User: The target is the ribonuclease P protein component from a Rickettsiales bacterium: MMIGHFATLKKRQNFLDIRRNGFSINCNKLVFNIKKNCSESGILKYGITVSKKIGNAVKRNYIKRLIRAVILSNKKNLPIGYSIEIISKKNFKPQYKEFQNDFDFFKKKLVNRKWKVKT

The starting nanobody, numbered sequentially, is: QVQLQESGGGLVQAGGSLRLSCAASGSIFSIIIMGWYRQAPGKEREQVAGILNRDFTIYADSVKGRFTISRDNDTVYLQMNSLKPEDTAVYYCAAKEFADGSPDGVDVYWGQGTQVTVSS

In silico complex, binder last:
Amino acid sequence: MMIGHFATLKKRQNFLDIRRNGFSINCNKLVFNIKKNCSESGILKYGITVSKKIGNAVKRNYIKRLIRAVILSNKKNLPIGYSIEIISKKNFKPQYKEFQNDFDFFKKKLVNRKWKVKT
Amino acid sequence: QVQLQESGGGLVQAGGSLRLSCAASGSIFSIIIMGWYRQAPGKEREQVAGILNRDFTIYADSVKGRFTISRDNDTVYLQMNSLKPEDTAVYYCAAKEFADGSPDGVDVYWGQGTQVTVSS
Repeated sequence: MMIGHFATLKKRQNFLDIRRNGFSINCNKLVFNIKKNCSESGILKYGITVSKKIGNAVKRNYIKRLIRAVILSNKKNLPIGYSIEIISKKNFKPQYKEFQNDFDFFKKKLVNRKWKVKT
Repeated sequence: QVQLQESGGGLVQAGGSLRLSCAASGSIFSIIIMGWYRQAPGKEREQVAGILNRDFTIYADSVKGRFTISRDNDTVYLQMNSLKPEDTAVYYCAAKEFADGSPDGVDVYWGQGTQVTVSS
């Protein structure tokens, strides 16, 4: 049964909010910015950012399609109740396996991150 | 704010089992990342196990195959089997939230800890 719902980020101000006020996890080919949803706890919201500097529209759309496919394959294990921005880095040949490896690293960093003990 | 309360610690002989529980309460209505950490005397606190939602788990290499983390709503459990003297430590429950308004972008909540002592 459905554990949570997926939605896409729509407005530019939502992307900027996550980028400025959220938490970043830097992976090999991708950067993940993450921030808790204020009012929609049962939904994962996501946005994919591929800069025009990376290439033409065909290349950028191909990268977006690969990232969407990886999101779908990971849907059970993504942070429900959060908004994430997934930013493609540049200067690499886009491959599904490399993006999947980055999603695995992202999930491990979410769970296995060491934190300072407050005194 | 979120309050975490551990229970289930104690003294057990090597080879034995314990089950730790951690109940989360307070003003947070969705905690998706929880975990267990431990700190032995003279050592730094280390992650033992973590869970994202209910299905994605990770473990320290030293406990894989012996410890199992699980979660039911806002309660997280750590089943510890085949305990060794090296597992002796204070075990802390932790909850993680990537929250708006946090200076570091991450709020971490800790329990007060429960002592686990494994005698040989």

Reply: Every structure and effect described here comes from computational prediction, not measurement.

User: The first step is I32L with R54V. Binder Ile32 rests against target Pro79, Ile80 and Tyr82, while binder Arg54 has no consistent partner. Is recognition predicted to improve?

Reply: No, predicted recognition worsens, so the starting design remains the reference. The variant cannot be placed reliably on the target, leaving the cause unclear.

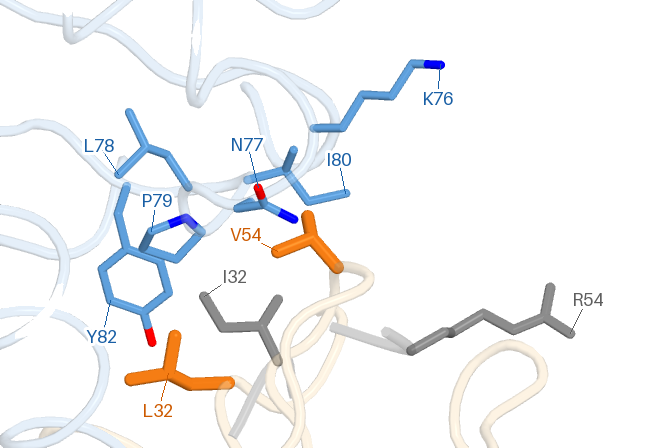
I32L and R54V near target Lys76, Pro79, Ile80 and Tyr82, with old side chains gray, new ones orange and target residues blue. In every panel, a dashed line is a polar contact in that particular model; the text follows the consensus of the predictions, so the two can differ.

User: Next come G50V, F56W and I58S. Binder Gly50 grazes target Val111, Phe56 lies against target Asn77, Lys107, Lys108 and Val111, and Ile58 meets target Val111 and Asn112. Is the prediction beneficial, detrimental or neutral?

Reply: Strongly detrimental, and the reference stays. No dependable binding arrangement emerges. Added bulk at 50 and 56 may crowd the area around target Val111.

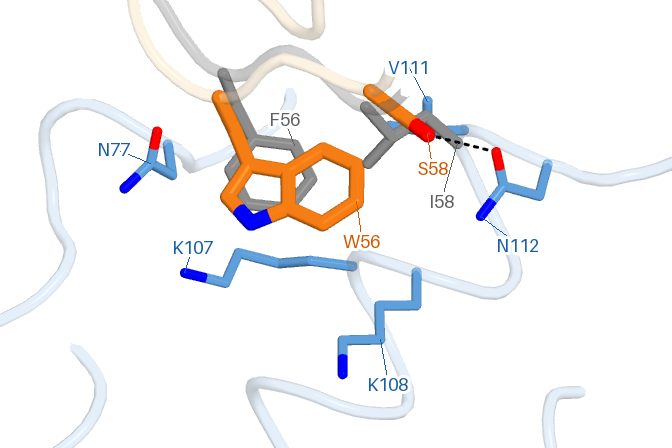
F56W and I58S beside target Lys107, Lys108, Val111 and Asn112.

User: What about G50H, E97D and D100E? Binder Glu97 and Asp100 form salt bridges with target Lys36 and Lys35 respectively, and Gly50 skims target Val111. Is binding predicted to strengthen?

Reply: No, predicted binding gets much weaker, with no settled pose. Aspartate might be too short to reach target Lys36, or histidine too large for position 50. The set is dropped.

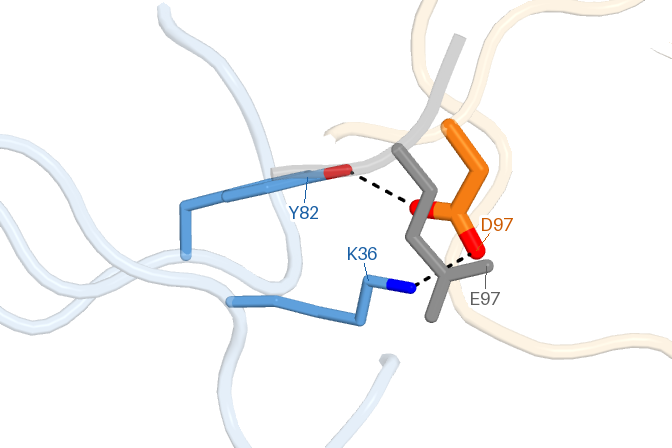
E97D beside target Lys36 and Tyr82.

User: Do D55S, F56G and E97Y improve predicted recognition? Binder Asp55 brushes target Asn77, Phe56 covers target Lys107, Lys108 and Val111, and Glu97 pairs with target Lys36.

Reply: No, it worsens sharply, and the reference holds. The pose is uncertain, but glycine leaves no side chain for packing and tyrosine cannot form a salt bridge, so either could contribute.

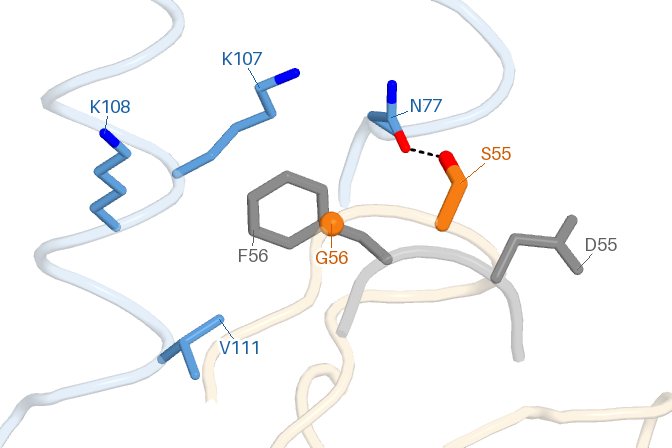
F56G and D55S near target Asn77, Lys107, Lys108 and Val111.

User: Which label fits S30F, F56L and V106N? Binder Ser30 lightly touches target Lys36 and Ser41, Phe56 occupies the patch around target Val111, and Val106 leans on target Phe23.

Reply: Detrimental, by prediction, so none is kept. There is no trustworthy placement to inspect, though polar asparagine may be a poorer partner than valine for target Phe23.

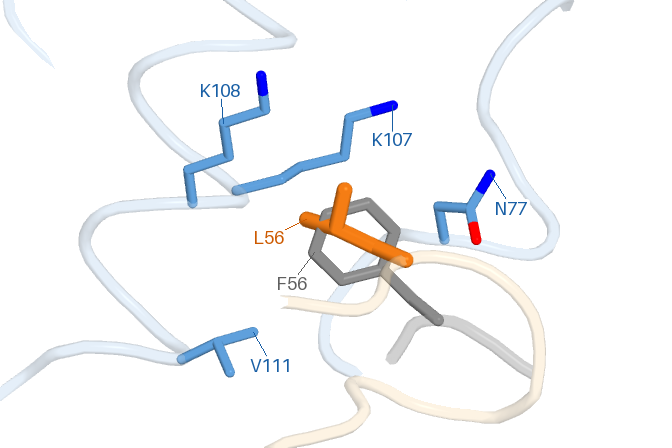
F56L against target Asn77, Lys107, Lys108 and Val111.

User: Does I32L with N53S strengthen predicted binding? Binder Ile32 contacts target Pro79, Ile80 and Tyr82, and Asn53 hydrogen-bonds to the backbone of target Lys76 and Leu78.

Reply: No, it gets far weaker, and the reference is unchanged. Serine may fit that backbone less well, but with no reliable pose the two substitutions cannot be told apart.

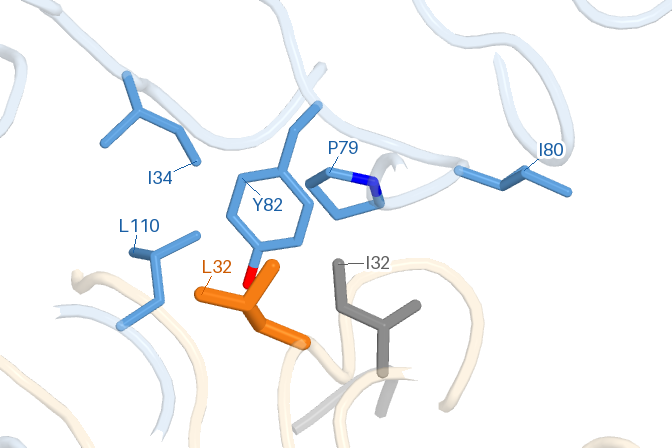
I32L near target Pro79, Ile80 and Tyr82.

User: Consider F56L, K96R and D100M. Binder Phe56 sits by target Val111, Lys96 bonds to the target Leu110 backbone and lies against target Trp115, and Asp100 pairs with target Lys35. Is better recognition expected?

Reply: No, predicted recognition is much worse, and these are discarded. The complex is poorly defined. Swapping out an acid and enlarging a basic side chain may both be unwelcome on this lysine-rich target.

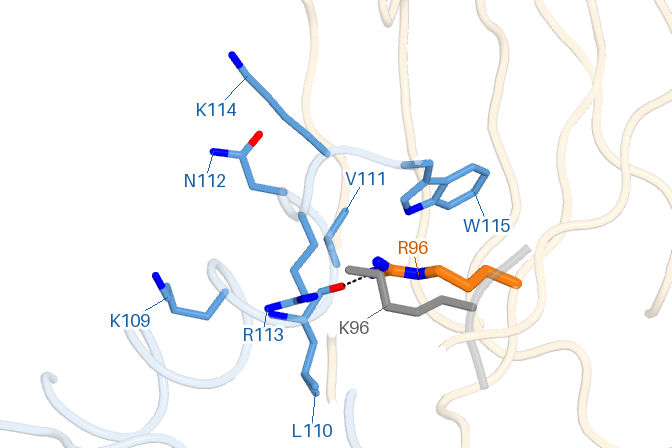
K96R beside target Leu110 and Trp115.

User: How would you label L52R, N53M and G105A? Binder Leu52 lightly contacts target Asn77, Pro79, Lys107, Leu110 and Val111, Asn53 bonds to the target backbone, and Gly105 grazes target Phe23.

Reply: The prediction is strongly detrimental, so the reference stands. No convincing pose forms. Arginine would plausibly put a positive charge between hydrophobic residues and target Lys107.

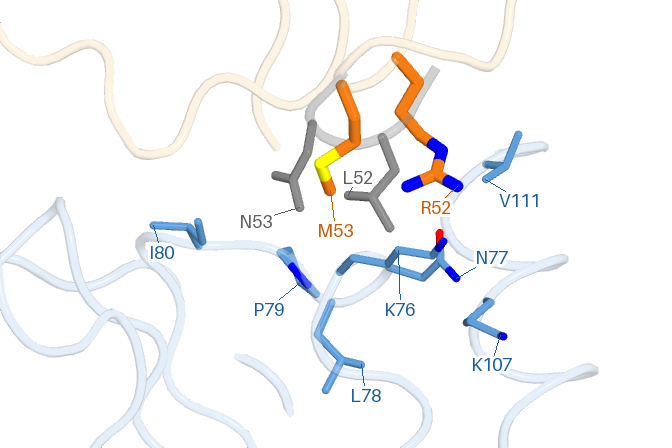
N53M and L52R near target Lys76, Leu78, Lys107 and Val111.

User: Now take N53G, F98L and P103G. Binder Asn53 bonds to the backbone of target Lys76 and Leu78, and Pro103 has no steady contact. Phe98 nestles among target Phe23, Ile34, Tyr82 and Leu110, with backbone bonds to target Lys36 and Tyr82. Does predicted binding strengthen?

Reply: Yes, it strengthens, and this becomes the reference. Leu98 keeps the same four packing partners and the Tyr82 bond, while both glycines touch the target only lightly. Binder Ser30, Arg54 and Asp55 gain hydrogen bonds to target Tyr82, Lys76 and Asn77 respectively. Several contacts go, including the salt bridge to target Lys35. The glycines may let the loops resettle, though no substitution is isolated.

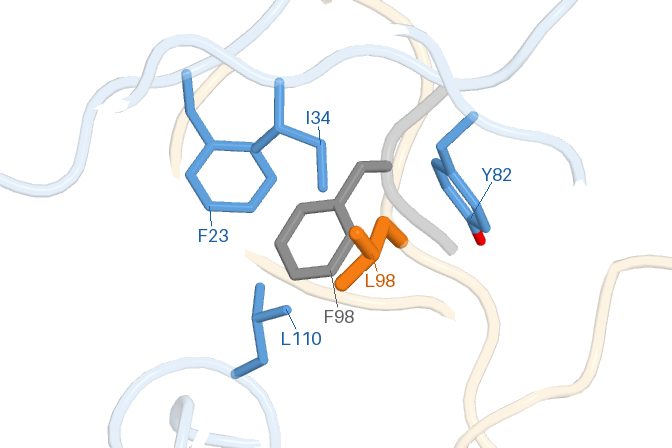
F98L among target Phe23, Ile34, Tyr82 and Leu110.

User: Do F56V and I58V improve predicted recognition? Binder Phe56 still spans target Asn77, Lys107, Lys108 and Val111, and Ile58 rests on target Val111.

Reply: No, it worsens greatly, and neither is retained. Trimming both side chains may loosen the fit around target Val111, but the pose is too uncertain to show this.

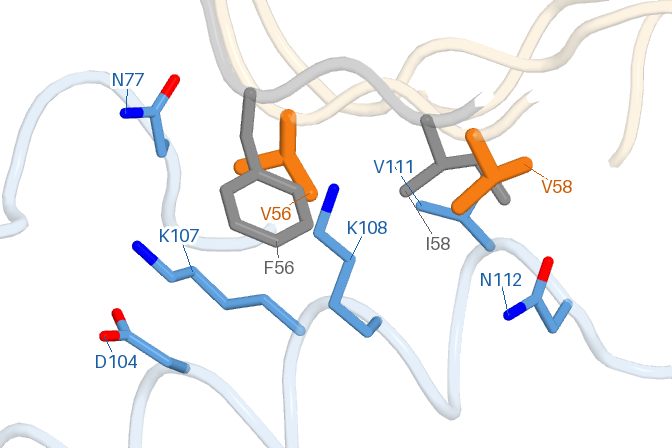
F56V and I58V near target Lys107, Lys108 and Val111.

User: What label goes to R54V, I58S and D100E? Binder Arg54 shares a backbone hydrogen bond with target Lys76, Ile58 contacts target Val111, and Asp100 now lies against target Lys36.

Reply: Strongly beneficial in the prediction, making a new reference. Val54 keeps the backbone bond, packs against target Lys76 and adds a backbone bond to target Asn77. Ser58 hydrogen-bonds to target Asn112, while Glu100 only brushes target Asn21 and Lys36. Binder Asp55 gains a salt bridge with target Lys76, perhaps helped by removal of the neighboring arginine's charge. All three substitutions appeared earlier in losing sets, so context seems to matter.

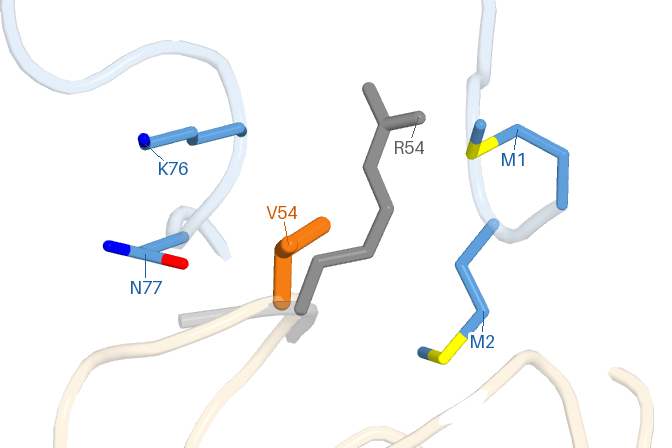
R54V beside target Lys76 and Asn77.

User: Do L52R, G103H and G105D strengthen predicted binding? Binder Leu52 now packs against target Lys107, Leu110 and Val111. Binder Gly103 and Gly105 skim target Arg113, with Gly105 also near target Lys114 and Lys116.

Reply: No, it weakens greatly, and the reference stays. The variant finds no reliable placement. Both sets containing Arg52 do badly, consistent with a hydrophobic site, although replacing the glycines could also strain their loop.

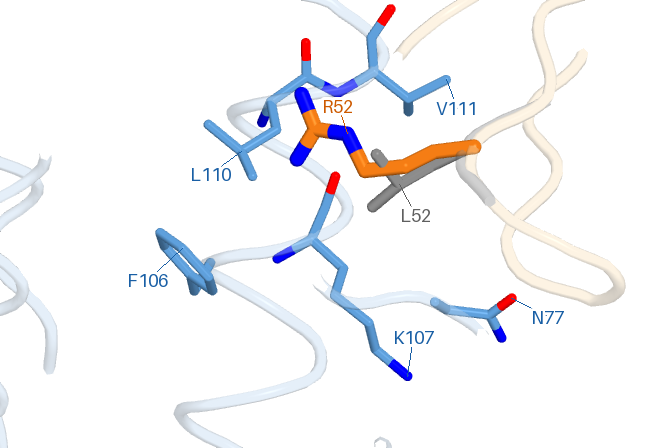
L52R, overlaid on the reference pose, near target Lys107, Leu110 and Val111.

User: Next is I32L with F56T. Binder Ile32 touches target Met2 and Pro79, and Phe56 contacts target Asn77, Lys107, Lys108 and Val111. Does predicted recognition improve?

Reply: Yes, it improves, and the pair joins the reference. The binder shifts position. Leu32 lies against target Pro79 and Tyr82, and Thr56 retains all of phenylalanine's partners but Asn77. Binder Thr57 gains a backbone bond to target Lys108, while Val54 loses its bond to target Lys76. A small polar side chain at 56 may let the loop settle against the lysines. Leu32 and other replacements at 56 featured in earlier losses, so the gain may depend on this combination and background.

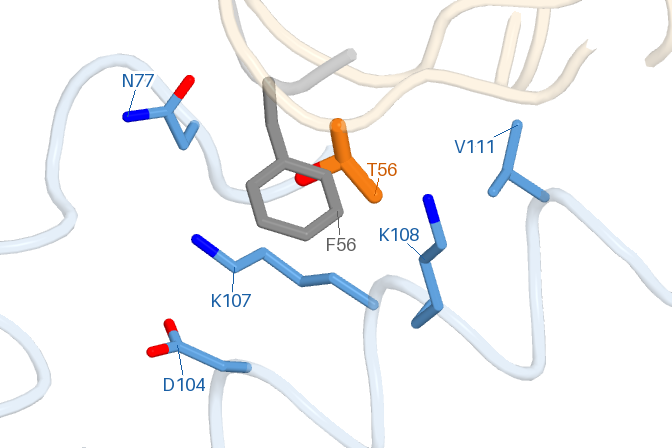
F56T against target Lys107, Lys108 and Val111.

User: Which label suits I51W, E100W and D104N? Binder Ile51 grazes target Val111, and Glu100 grazes target Lys36 and Cys38. Binder Asp104 holds target Lys116 through packing, a backbone bond and a salt bridge.

Reply: Strongly detrimental, as modelled, so none carries forward. No pose is dependable. Asparagine cannot keep the salt bridge, and two tryptophans may be hard to accommodate.

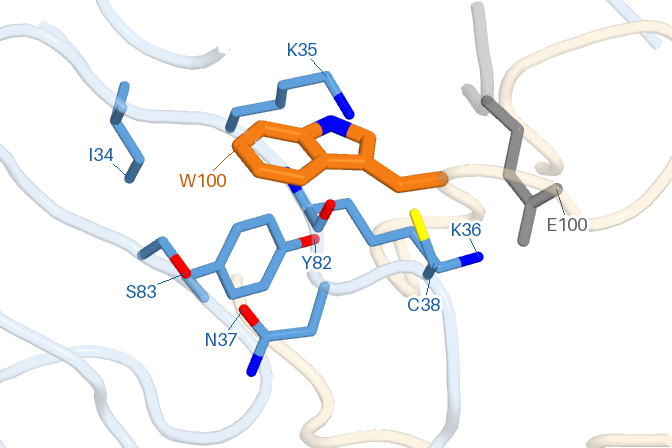
E100W, overlaid on the reference pose, near target Lys35, Lys36 and Cys38.

User: Do T57S and E100A strengthen predicted binding? Binder Thr57 bonds through its backbone to target Lys108, and Glu100 just reaches target Lys36 and Cys38.

Reply: No, it stays about the same, and the reference is kept. Ser57 preserves the bond, as expected for a backbone contact. Ala100 has no consistent partner, suggesting that the glutamate adds little.

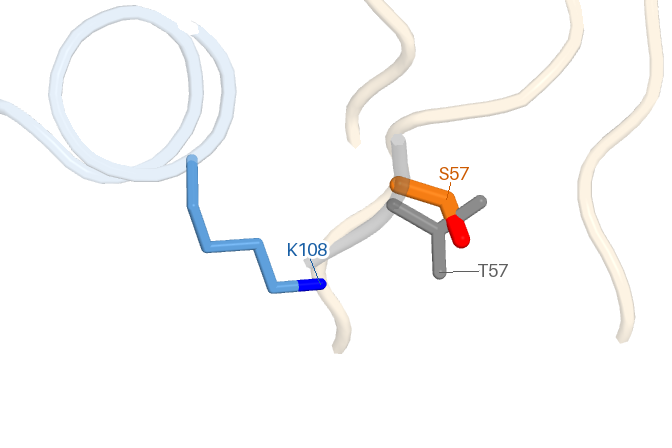
T57S beside target Lys108.

User: Do I28K, E100W and S102E improve predicted recognition? All three binder residues make slight contacts: Ile28 with target Met2 and Glu40, Glu100 with target Lys36 and Cys38, and Ser102 with target Asn21 and Lys118.

Reply: No, it worsens sharply, and the reference remains. Lys28 has no steady contact, Trp100 rests on target Cys38, and Glu102 forms a salt bridge with target Lys118. Meanwhile, binder Ser30 loses target Lys36 and Tyr82, and Leu98 loses target Trp115, although other binder residues pick up Trp115. Bulky Trp100 may disturb the fit, but these mixed changes do not clearly explain so large a drop.

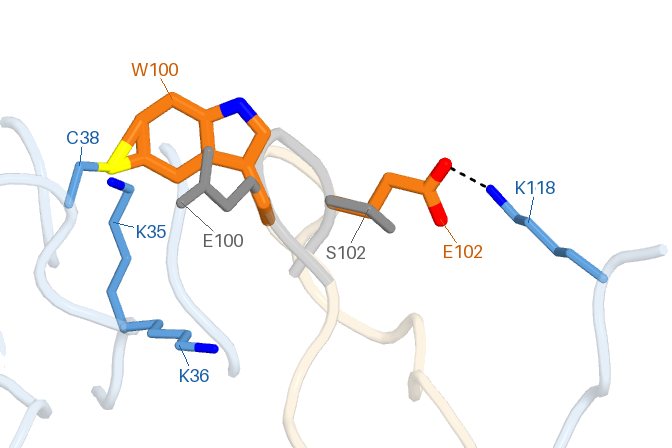
E100W and S102E near target Lys36, Cys38 and Lys118.

User: Which design is best overall?

Reply: The reference reached with I32L and F56T, which also carries N53G, R54V, I58S, F98L, D100E and P103G. It has a confidently modelled interface and is predicted to bind far better than the start: QVQLQESGGGLVQAGGSLRLSCAASGSIFSILIMGWYRQAPGKEREQVAGILGVDTTSYADSVKGRFTISRDNDTVYLQMNSLKPEDTAVYYCAAKELAEGSGDGVDVYWGQGTQVTVSS

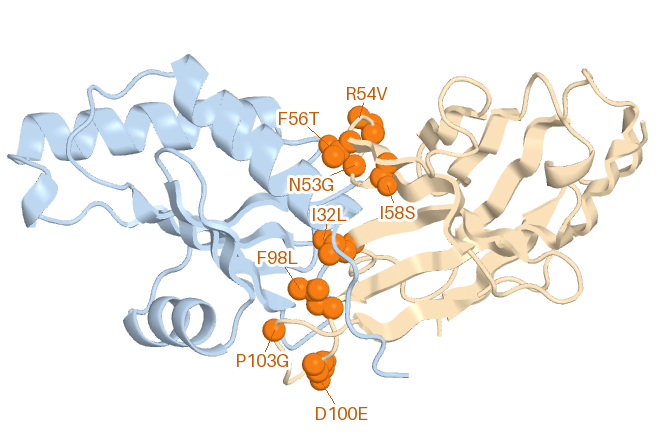
The final complex, with the target pale blue, the binder pale orange and side chains differing from the start as orange spheres.

User: What does this target want from a binder?

Reply: The predictions favor hydrophobic packing bordered by hydrogen bonds and well-placed acids, though grouped substitutions make each preference an inference. Binder Leu32 and Leu98 flank target Tyr82, Leu52 covers target Leu110 and Val111, and Val106 meets target Trp115 and Val117. In CDR2, the favored pattern is glycine at 53, valine at 54, and small hydroxyl-bearing side chains at 56 and 58, by target Lys107, Lys108, Val111 and Asn112. Binder Asp55 hydrogen-bonds to target Asn77, while Glu97 and Asp104 pair with target Lys36 and Lys116.

The predictions argue against larger residues at binder position 50, arginine at 52, tryptophan at 100, and altering the acids at 97 and 104. An extra salt bridge does not guarantee a gain, and a substitution that loses in one combination can belong to a better design in another.